The binder covers a surface of ribosomal RNA large subunit methyltransferase H from Prochlorococcus marinus that combines a helix face, neighbouring strands and polar loops. It is a nanobody, numbered sequentially along its chain, as is the target. All structures and binding effects here are model predictions, and experiments might show otherwise.

Target sequence: MLQSNRLAIYAIGKIKKLWIRDGINQYKKRMPELIINELKTFNLNNLRSNNNIIICLSEEGKQFNSVELCSLLLNFKNKKINFLIGDTDGVSSDIKEKSDLVLSLSPLTFPHELARLILIEQIYRAISISNNSPYHRS

Starting binder: EVQLQASGGGLVQPGGSLRLSCAASGITVSGAITSWYRQAPGKQREVVATIFTRGRTLYQDSVEGRFTISRDMAKNTVYLQMNSLKPEDTAVYFCNAWDFDDRIRQYWGQGTQVTVSS

Computed backbone of the complex, before any changes:
């Protein structure tokens, strides 16, 4: 089963829109061990270790569906997984090059605050799939 | 059709070395995340070593410093060099790949037995 204590979101900037912040908090309450850290810049030396995997979110990344995301995360169940998500300007090419995997949330373009809400919802959905929870309808 | 063909297992004495090979066809190892897993009798299958598409490697704590994962792009093959082998390393070893060329797909090779005993 996929456990939230092995997952983290590192994001550039704070959420300003109240309804997005409330949405993120609702999912965070369902995943109390999920780490969410808001940063000014990424420093991969601080985020990388021998026991973690860096997944960068970018429009240029590989696309996936929710079942595929769940399967990928379960494959590395003994490792911590750090999702990196940028602000309005996205994630720099240096960060993408140094990441272990670059994924795309959608072929559509979203405002960065909405993309962050989508990411936490998809993390929750992946956990729900791994637990056979009715939240995900197959 | 994607195939992962693992080989190189055998019987060795403690302190010995083995090199496992995983020959891939139908996928390119440079475009995949490839791993070696092992399963000892009565135990769960566990990841031992991983090499990511960009070449970063990760190891299980118990094998770090003794095992090295690598790949040969020309032969489309992933290797696990196992040095300073211990009886605790006795297991069936499997290669695994996550391919990202079309859809995210996972593939497993057949196992190869490694036995470390005096």
């Amino acid at each position: 089963m996929l456990q939230s204590n092995r997952l983290a979101i590192y994001a550039i900037g704070k959420i300003k829109k109240l309804w997005i912040r409330d949405g993120i908090n609702q999912y965070k309450k369902r995943m109390p061990e999920l780490i969410i850290n808001e940063l000014k810049t990424f420093n991969l030396n601080n985020l990388r270790s021998n026991n973690n995997i860096i997944i960068c979110l970018s429009e240029e990344g590989k696309q996936f569906n929710s079942v595929e995301l769940c399967s990928l995360l379960l494959n590395f169940k003994n490792k911590k997984i750090n999702f990196l998500i940028g602000d309005t300007d996205g994630v720099s090419s240096d960060i993408k090059e140094k990441s272990d995997l670059v994924l795309s949330l959608s072929p559509l373009t979203f405002p960065h605050e909405l993309a962050r809400l989508i990411l936490i919802e998809q993390i929750y959905r992946a956990i729900s799939i791994s637990n056979n929870s009715p939240y995900h309808r197959s | 059709e994607v195939q992962l063909q693992a080989s190189g297992g055998g019987l060795v004495q403690p302190g010995g070395s083995l090199r496992l090979s995983c020959a891939a066809s139908g996928i390119t190892v440079s475009g995949a995340i490839t791993s070696w897993y092992r399963q000892a009798p009565g135990k769960q299958r566990e990841v031992v070593a991983t090499i990511f598409t960009r070449g970063r490697t990760l190891y299980q704590d118990s094998v770090e410093g003794r095992f090295t994962i690598s790949r040969d792009m020309a032969k489309n093959t992933v290797y696990l060099q196992m040095n300073s082998l211990k009886p605790e390393d006795t297991a069936v070893y499997f290669c695994n790949a996550w391919d990202f060329d079309d859809r995210i797909r996972q593939y497993w090779g057949q196992g190869t037995q490694v036995t470390v005993s005096s």

Each trial mutates the reference, the best binder so far, and is compared with it. Mutations carry forward only where stated.

## Trial 1: R54Y+N96H

Binder R54, in CDR2, rests against target E97, while N96, in CDR3, grazes target N75. The pair is predicted to diminish binding. No reliable complex emerges, so neither mutation can be singled out.

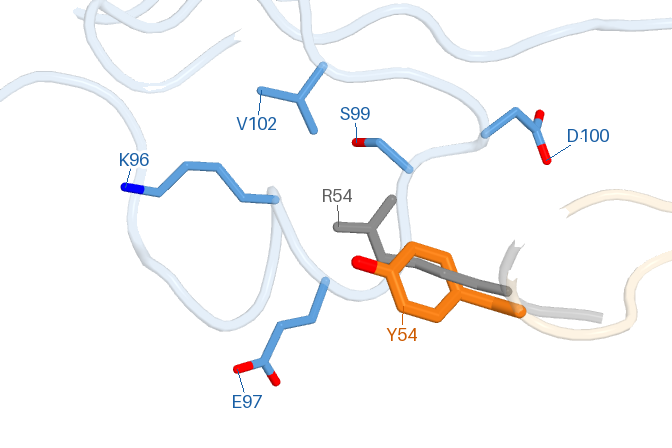
R54Y near target K96, E97 and S99, with the old side chain gray, the new one orange and target residues blue. Dashes in these pictures mark polar contacts in a single prediction; only those that persist from model to model count as bonds in the text.

## Trial 2: I33L+D101S

In CDR1, I33 only brushes target F76, as D101 in CDR3 does target K62. Predicted affinity is higher, and this becomes the reference. L33 nestles against target F76 and L101, and S101 remains peripheral. Leucine's shape may suit this hydrophobic patch, although its effect is not isolated.

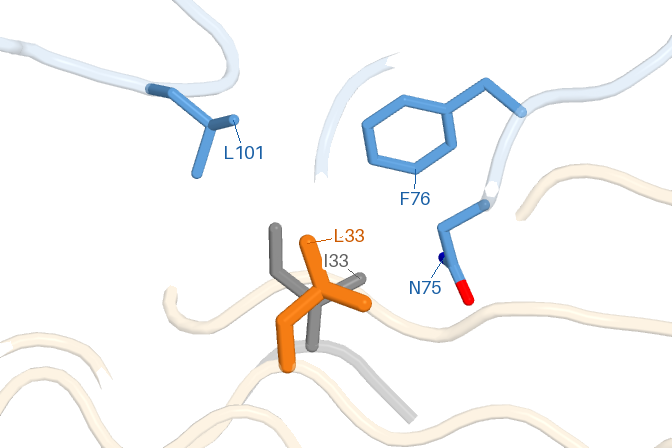
I33L beside target N75, F76 and L101.

## Trial 3: R56G

R56, in CDR2, forms a salt bridge with target D100 and hydrogen bonds to the backbone of target S49 and N52, despite lying against the like-charged target R48. Predicted binding is much weaker with glycine. The complex cannot be modelled confidently, suggesting that arginine's long, charged side chain anchors the binder.

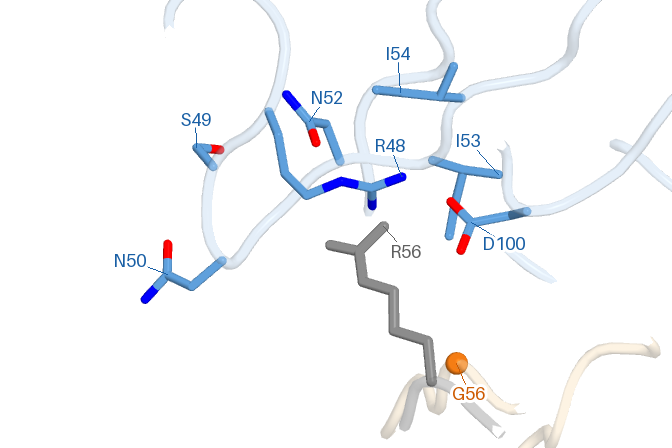
R56G with target R48, S49, N52 and D100.

## Trial 4: R56N+W98Y

R56 ties target D100 to the nearby loop, and W98, in CDR3, lies on target helix residues S71 and L72. These mutations are expected to reduce affinity greatly. No dependable structure results; losing the salt bridge is a plausible cause, but tyrosine may contribute.

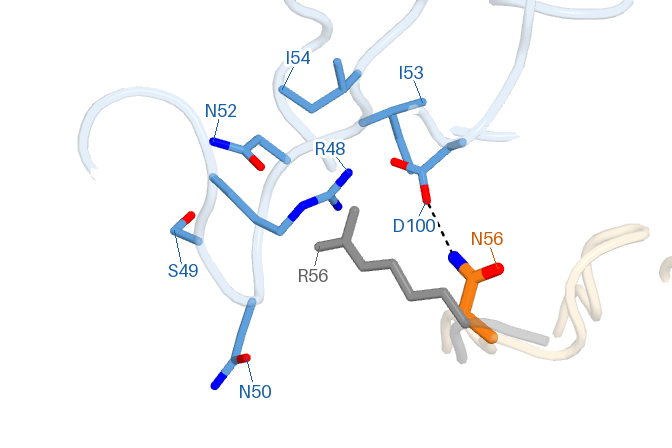
R56N with target S49, N52 and D100.

## Trial 5: Y59L+F100Y

The backbone of Y59, in CDR2, hydrogen bonds to target K79. F100, in CDR3, contacts target K62 and L101, bonding to K62 through its own backbone. Predicted affinity is lower. L59 hardly reaches K79, and Y100 keeps the packing without the hydrogen bond. Either lost bond could explain the decline.

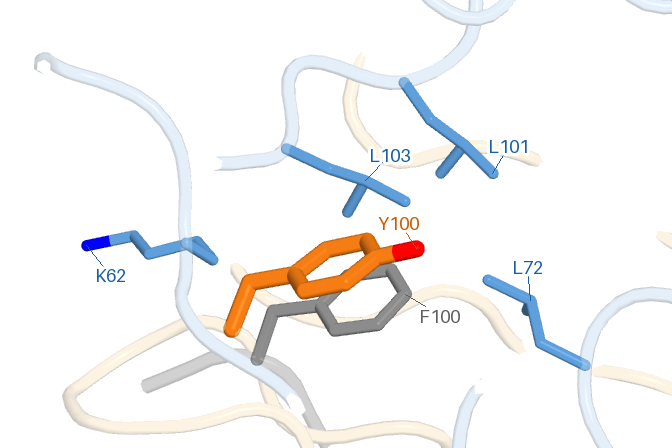
F100Y among target K62, L72 and L101.

## Trial 6: F52Y+R56Y

F52, in CDR2, sits among target I53, F76, D100 and L101, near the R56 salt bridge to D100. The two tyrosines are predicted to diminish binding sharply, and the binder's placement becomes uncertain. Removing arginine could suffice, leaving the effect of Y52 unknown.

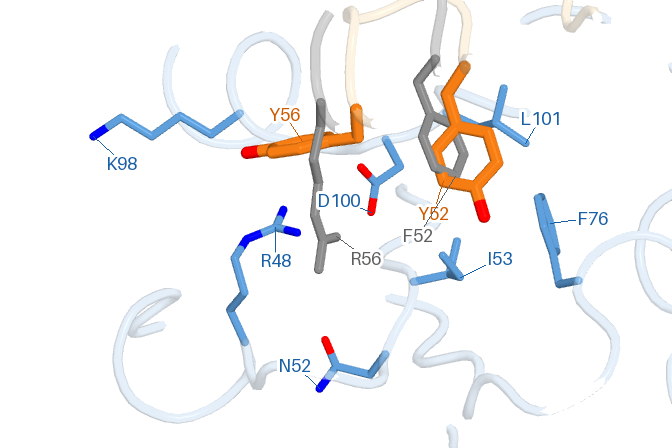
R56Y and F52Y near target I53, F76, D100 and L101.

## Trial 7: F100L

The F100 ring leans on target K62 and L101. With leucine, predicted binding is essentially unchanged, and the reference stays. L100 gives up that packing but retains the backbone hydrogen bond to K62, so the main chain may matter more here than the ring.

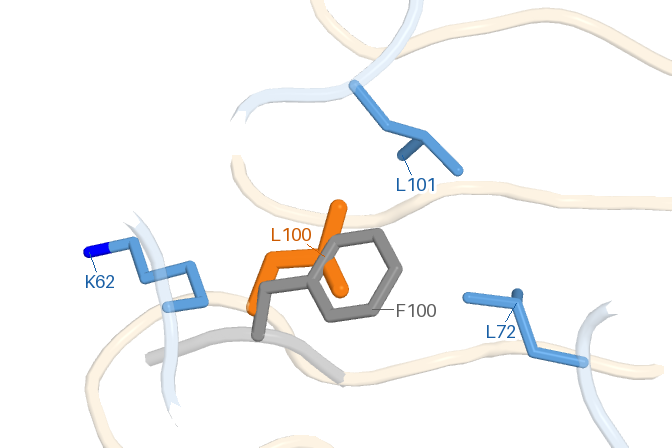
F100L beside target K62, L72 and L101.

## Trial 8: R54K+W98F

R54 lies against target E97, and W98 covers target S71 and L72. Together the mutations are expected to enhance affinity, and both are kept. K54 hydrogen bonds to the backbone of target K96, E97 and S99, while F98 contacts target S71, L72 and N75. Lysine's compact amino group may fit a cluster of carbonyls, and the smaller ring may settle better on the helix; their shares are unresolved.

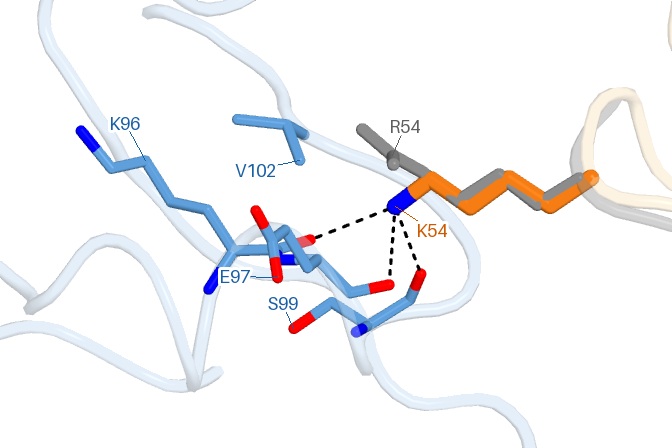
R54K with target K96, E97 and S99.

## Trial 9: G31D+R103Y

G31, in CDR1, has no lasting contact with the target, whereas R103, in CDR3, forms a salt bridge with target E68. Predicted binding is stronger, making this the reference. D31 remains unengaged, but Y103 lies along target Q63, F64 and N65 and hydrogen bonds to the backbone of the latter two. Binder F100 and I104 also gain packing. A snugger CDR3 probably outweighs the lost salt bridge, though an indirect effect of D31 remains possible.

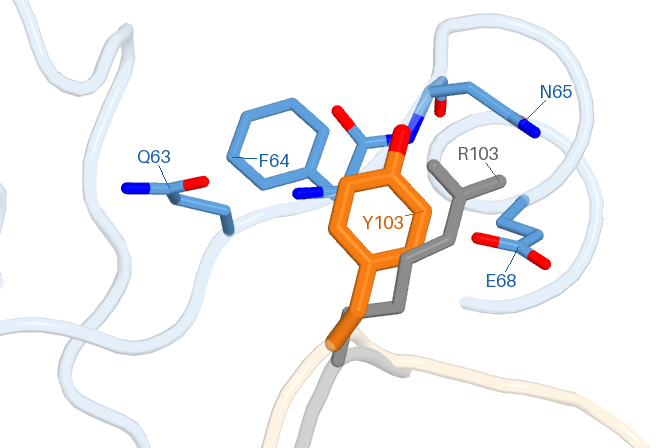
R103Y near target Q63, F64, N65 and E68.

## Trial 10: R56N+F98H

R56 links target D100 with the backbone of target S49, N50 and N52; F98 rests on target S71, L72 and N75. The combination is expected to reduce affinity. N56 keeps only a hydrogen bond to D100, while H98 hydrogen bonds to S71, N75 and the L72 backbone. These polar contacts apparently cannot replace what arginine and phenylalanine together provide.

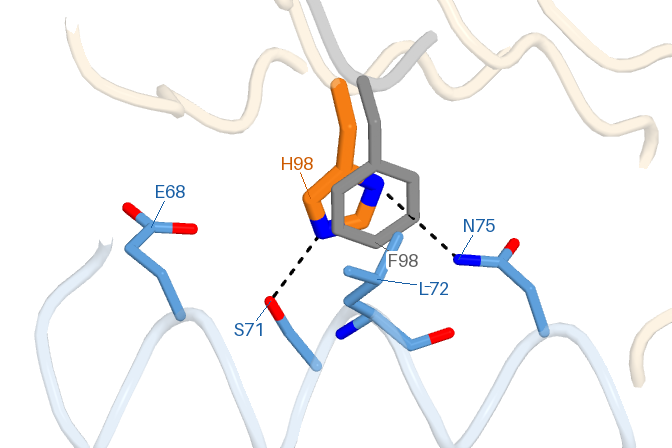
F98H against target S71, L72 and N75.

## Trial 11: F98L+I104L

F98 covers the target helix, and I104, in CDR3, runs along target K62, Q63 and F64, pairing backbones with Q63. Predicted affinity is far lower. L98 scarcely meets target L72 and N75. L104 preserves the backbone bond but shifts its packing to target E68, and binder S35 loses a hydrogen bond to N75. Both shape changes may loosen CDR3.

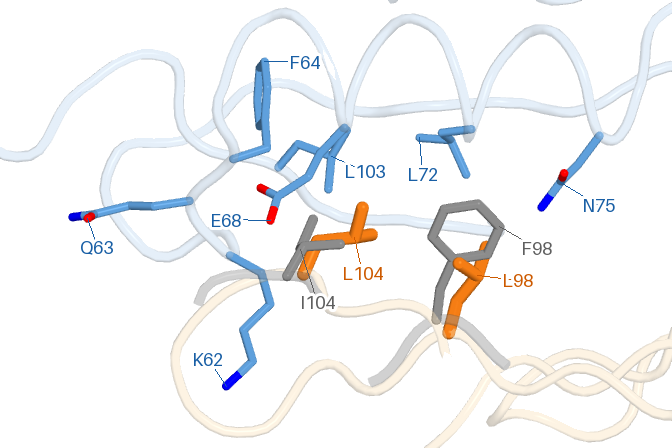
I104L and F98L with target Q63, F64, E68, L72 and N75.

## Trial 12: F52M

F52 touches target I53, F76, D100 and L101. Methionine is predicted to boost binding and joins the reference. M52 keeps all these partners except I53, and binder L58 gains contact with F76. A flexible hydrophobic chain may let its neighbours close around this patch.

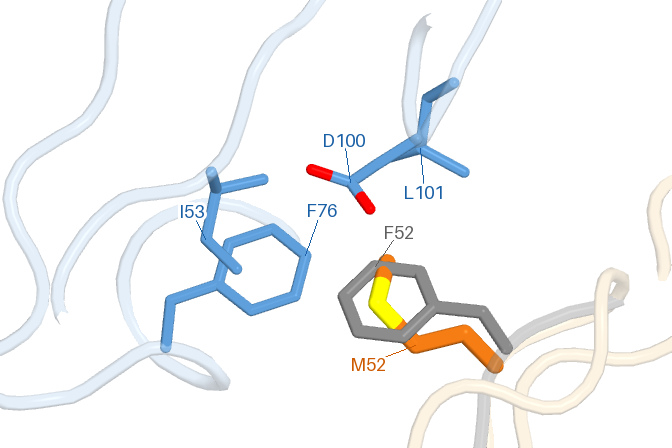
F52M among target I53, F76, D100 and L101.

## Trial 13: F98I+Y103E

F98 spans target S71, L72 and N75, while Y103 in the current reference leans on target Q63. Predicted binding becomes much weaker. I98 loses S71, E103 sits near target E68, and binder I104 loses its backbone bond with Q63. Charge repulsion and poorer helix coverage are both likely contributors.

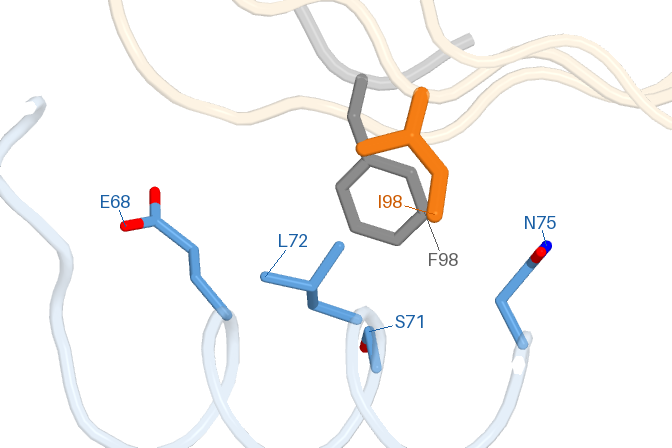
F98I beside target S71, L72 and N75.

## Trial 14: L33P+R105M

L33 contacts target F76, and R105, in CDR3, skims target E68. A large reduction in affinity is expected. With no trustworthy complex to inspect, the cause is uncertain, though proline could distort the binder backbone next to F76.

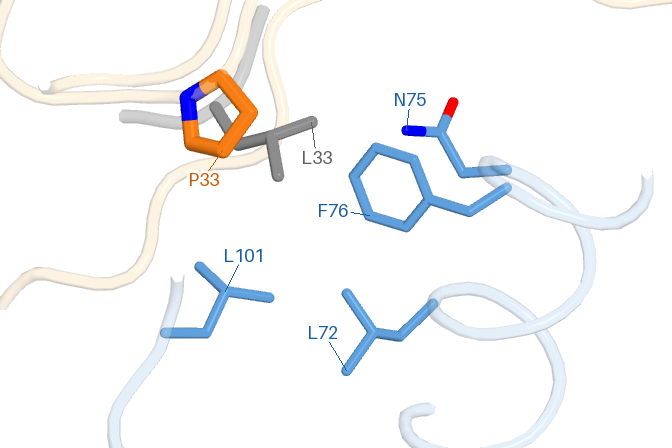
L33P near target N75, F76 and L101.

## Trial 15: L58N+Y103K

L58, in CDR2, fits against target I53, F76 and K79, and Y103 against target Q63. The pair is predicted to diminish binding. K103 still touches Q63, but N58 retains only K79, and binder M52 and F98 lose some packing. Polar asparagine probably suits the hydrophobic patch poorly, although lysine may share the cost.

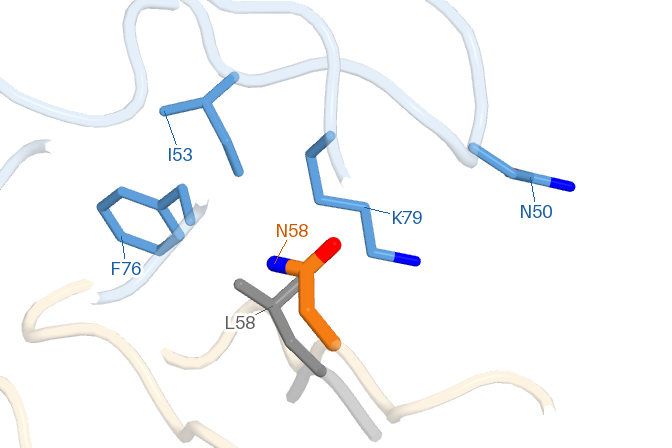
L58N with target I53, F76 and K79.

## Trial 16: R56L+Q106V

R56 holds target D100 and the backbone of the adjoining loop, whereas Q106, in CDR3, only grazes target S71. Predicted affinity is markedly lower, and no convincing arrangement is found. Leucine can form neither a salt bridge nor side-chain hydrogen bonds, making it the likelier cause.

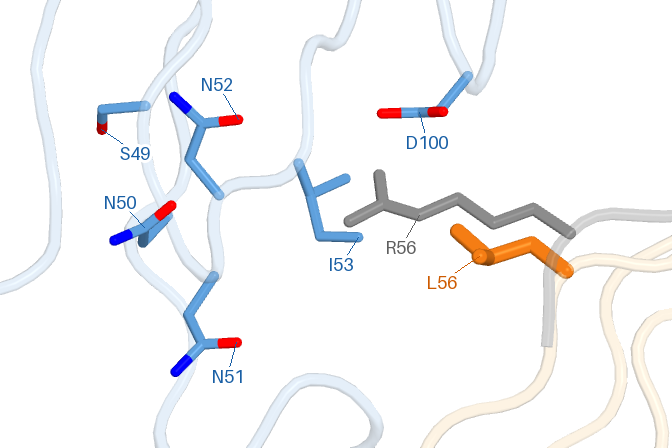
R56L near target S49, N50, N52 and D100.

## Trial 17: F98Y

F98 presses against target S71, L72 and N75. Adding a hydroxyl is expected to reduce affinity. Y98 hydrogen bonds to S71 and to the backbone of S71 and L72, but no longer packs against N75. The new bonds may not repay the cost of burying a polar group.

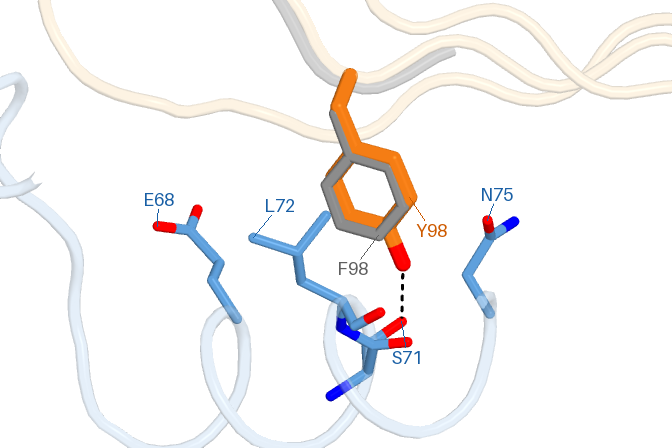
F98Y against target S71, L72 and N75.

## Trial 18: F98V+Y103H

F98 lies across the target helix, and Y103 meets target Q63. Predicted binding is far weaker. V98 makes only glancing contact with target L72 and N75, and H103 with target E68. Both smaller side chains seem to leave the surface poorly covered.

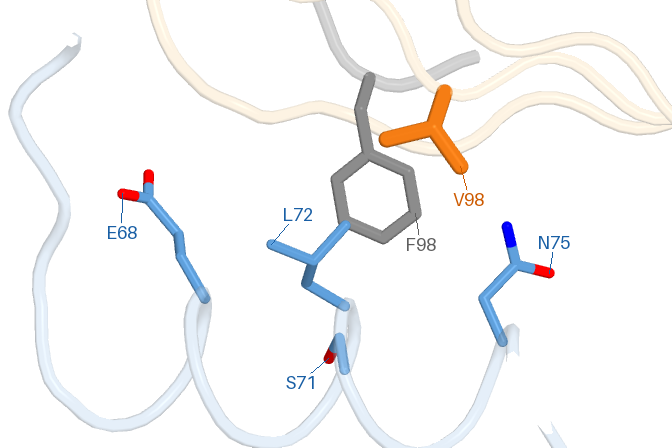
F98V beside target S71, L72 and N75.

## What the predictions favor

The best design is the reference from trial 12, carrying G31D+I33L+F52M+R54K+W98F+D101S+R103Y. Its modelled interface is confident, and its predicted binding is much stronger than that of the starting binder.

Final binder: EVQLQASGGGLVQPGGSLRLSCAASGITVSDALTSWYRQAPGKQREVVATIMTKGRTLYQDSVEGRFTISRDMAKNTVYLQMNSLKPEDTAVYFCNAFDFSDYIRQYWGQGTQVTVSS

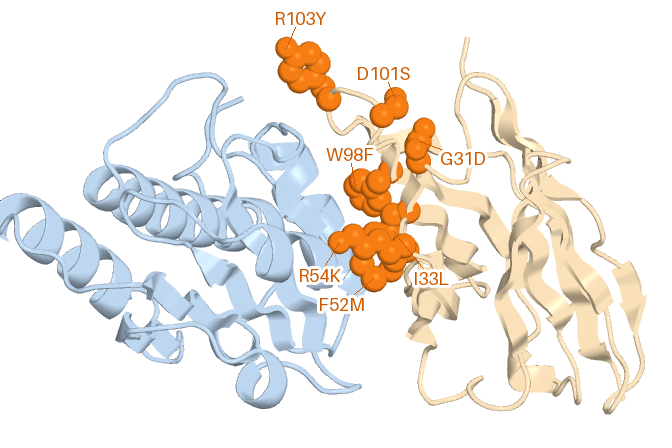
The final complex, with the target pale blue, the binder pale orange and side chains that differ from the start as orange spheres.

At the polar edge, the predictions favor arginine at binder position 56, bridging target D100 and the S49–N52 backbone, and lysine at 54, facing the backbone of target K96, E97 and S99. The patch around target I53, F76 and L101 suits hydrophobic side chains, here binder L33, M52 and L58. Binder S35, Y37 and T50 supply hydrogen bonds to target N75, and framework E46 pairs with target K77.

In CDR3, the models prefer phenylalanine at 98 on the target helix, with Y103 and I104 along the target K62–F64 loop. Position 100 accepts phenylalanine or leucine, both preserving the backbone bond to K62.

The predictions argue against replacing R56 or putting tyrosine at 98, each unfavorable in a single-mutation trial. Evidence from paired mutations more tentatively discourages aliphatic residues or histidine at 98, proline at 33, a polar residue at 58 and a negative charge at 103 beside target E68.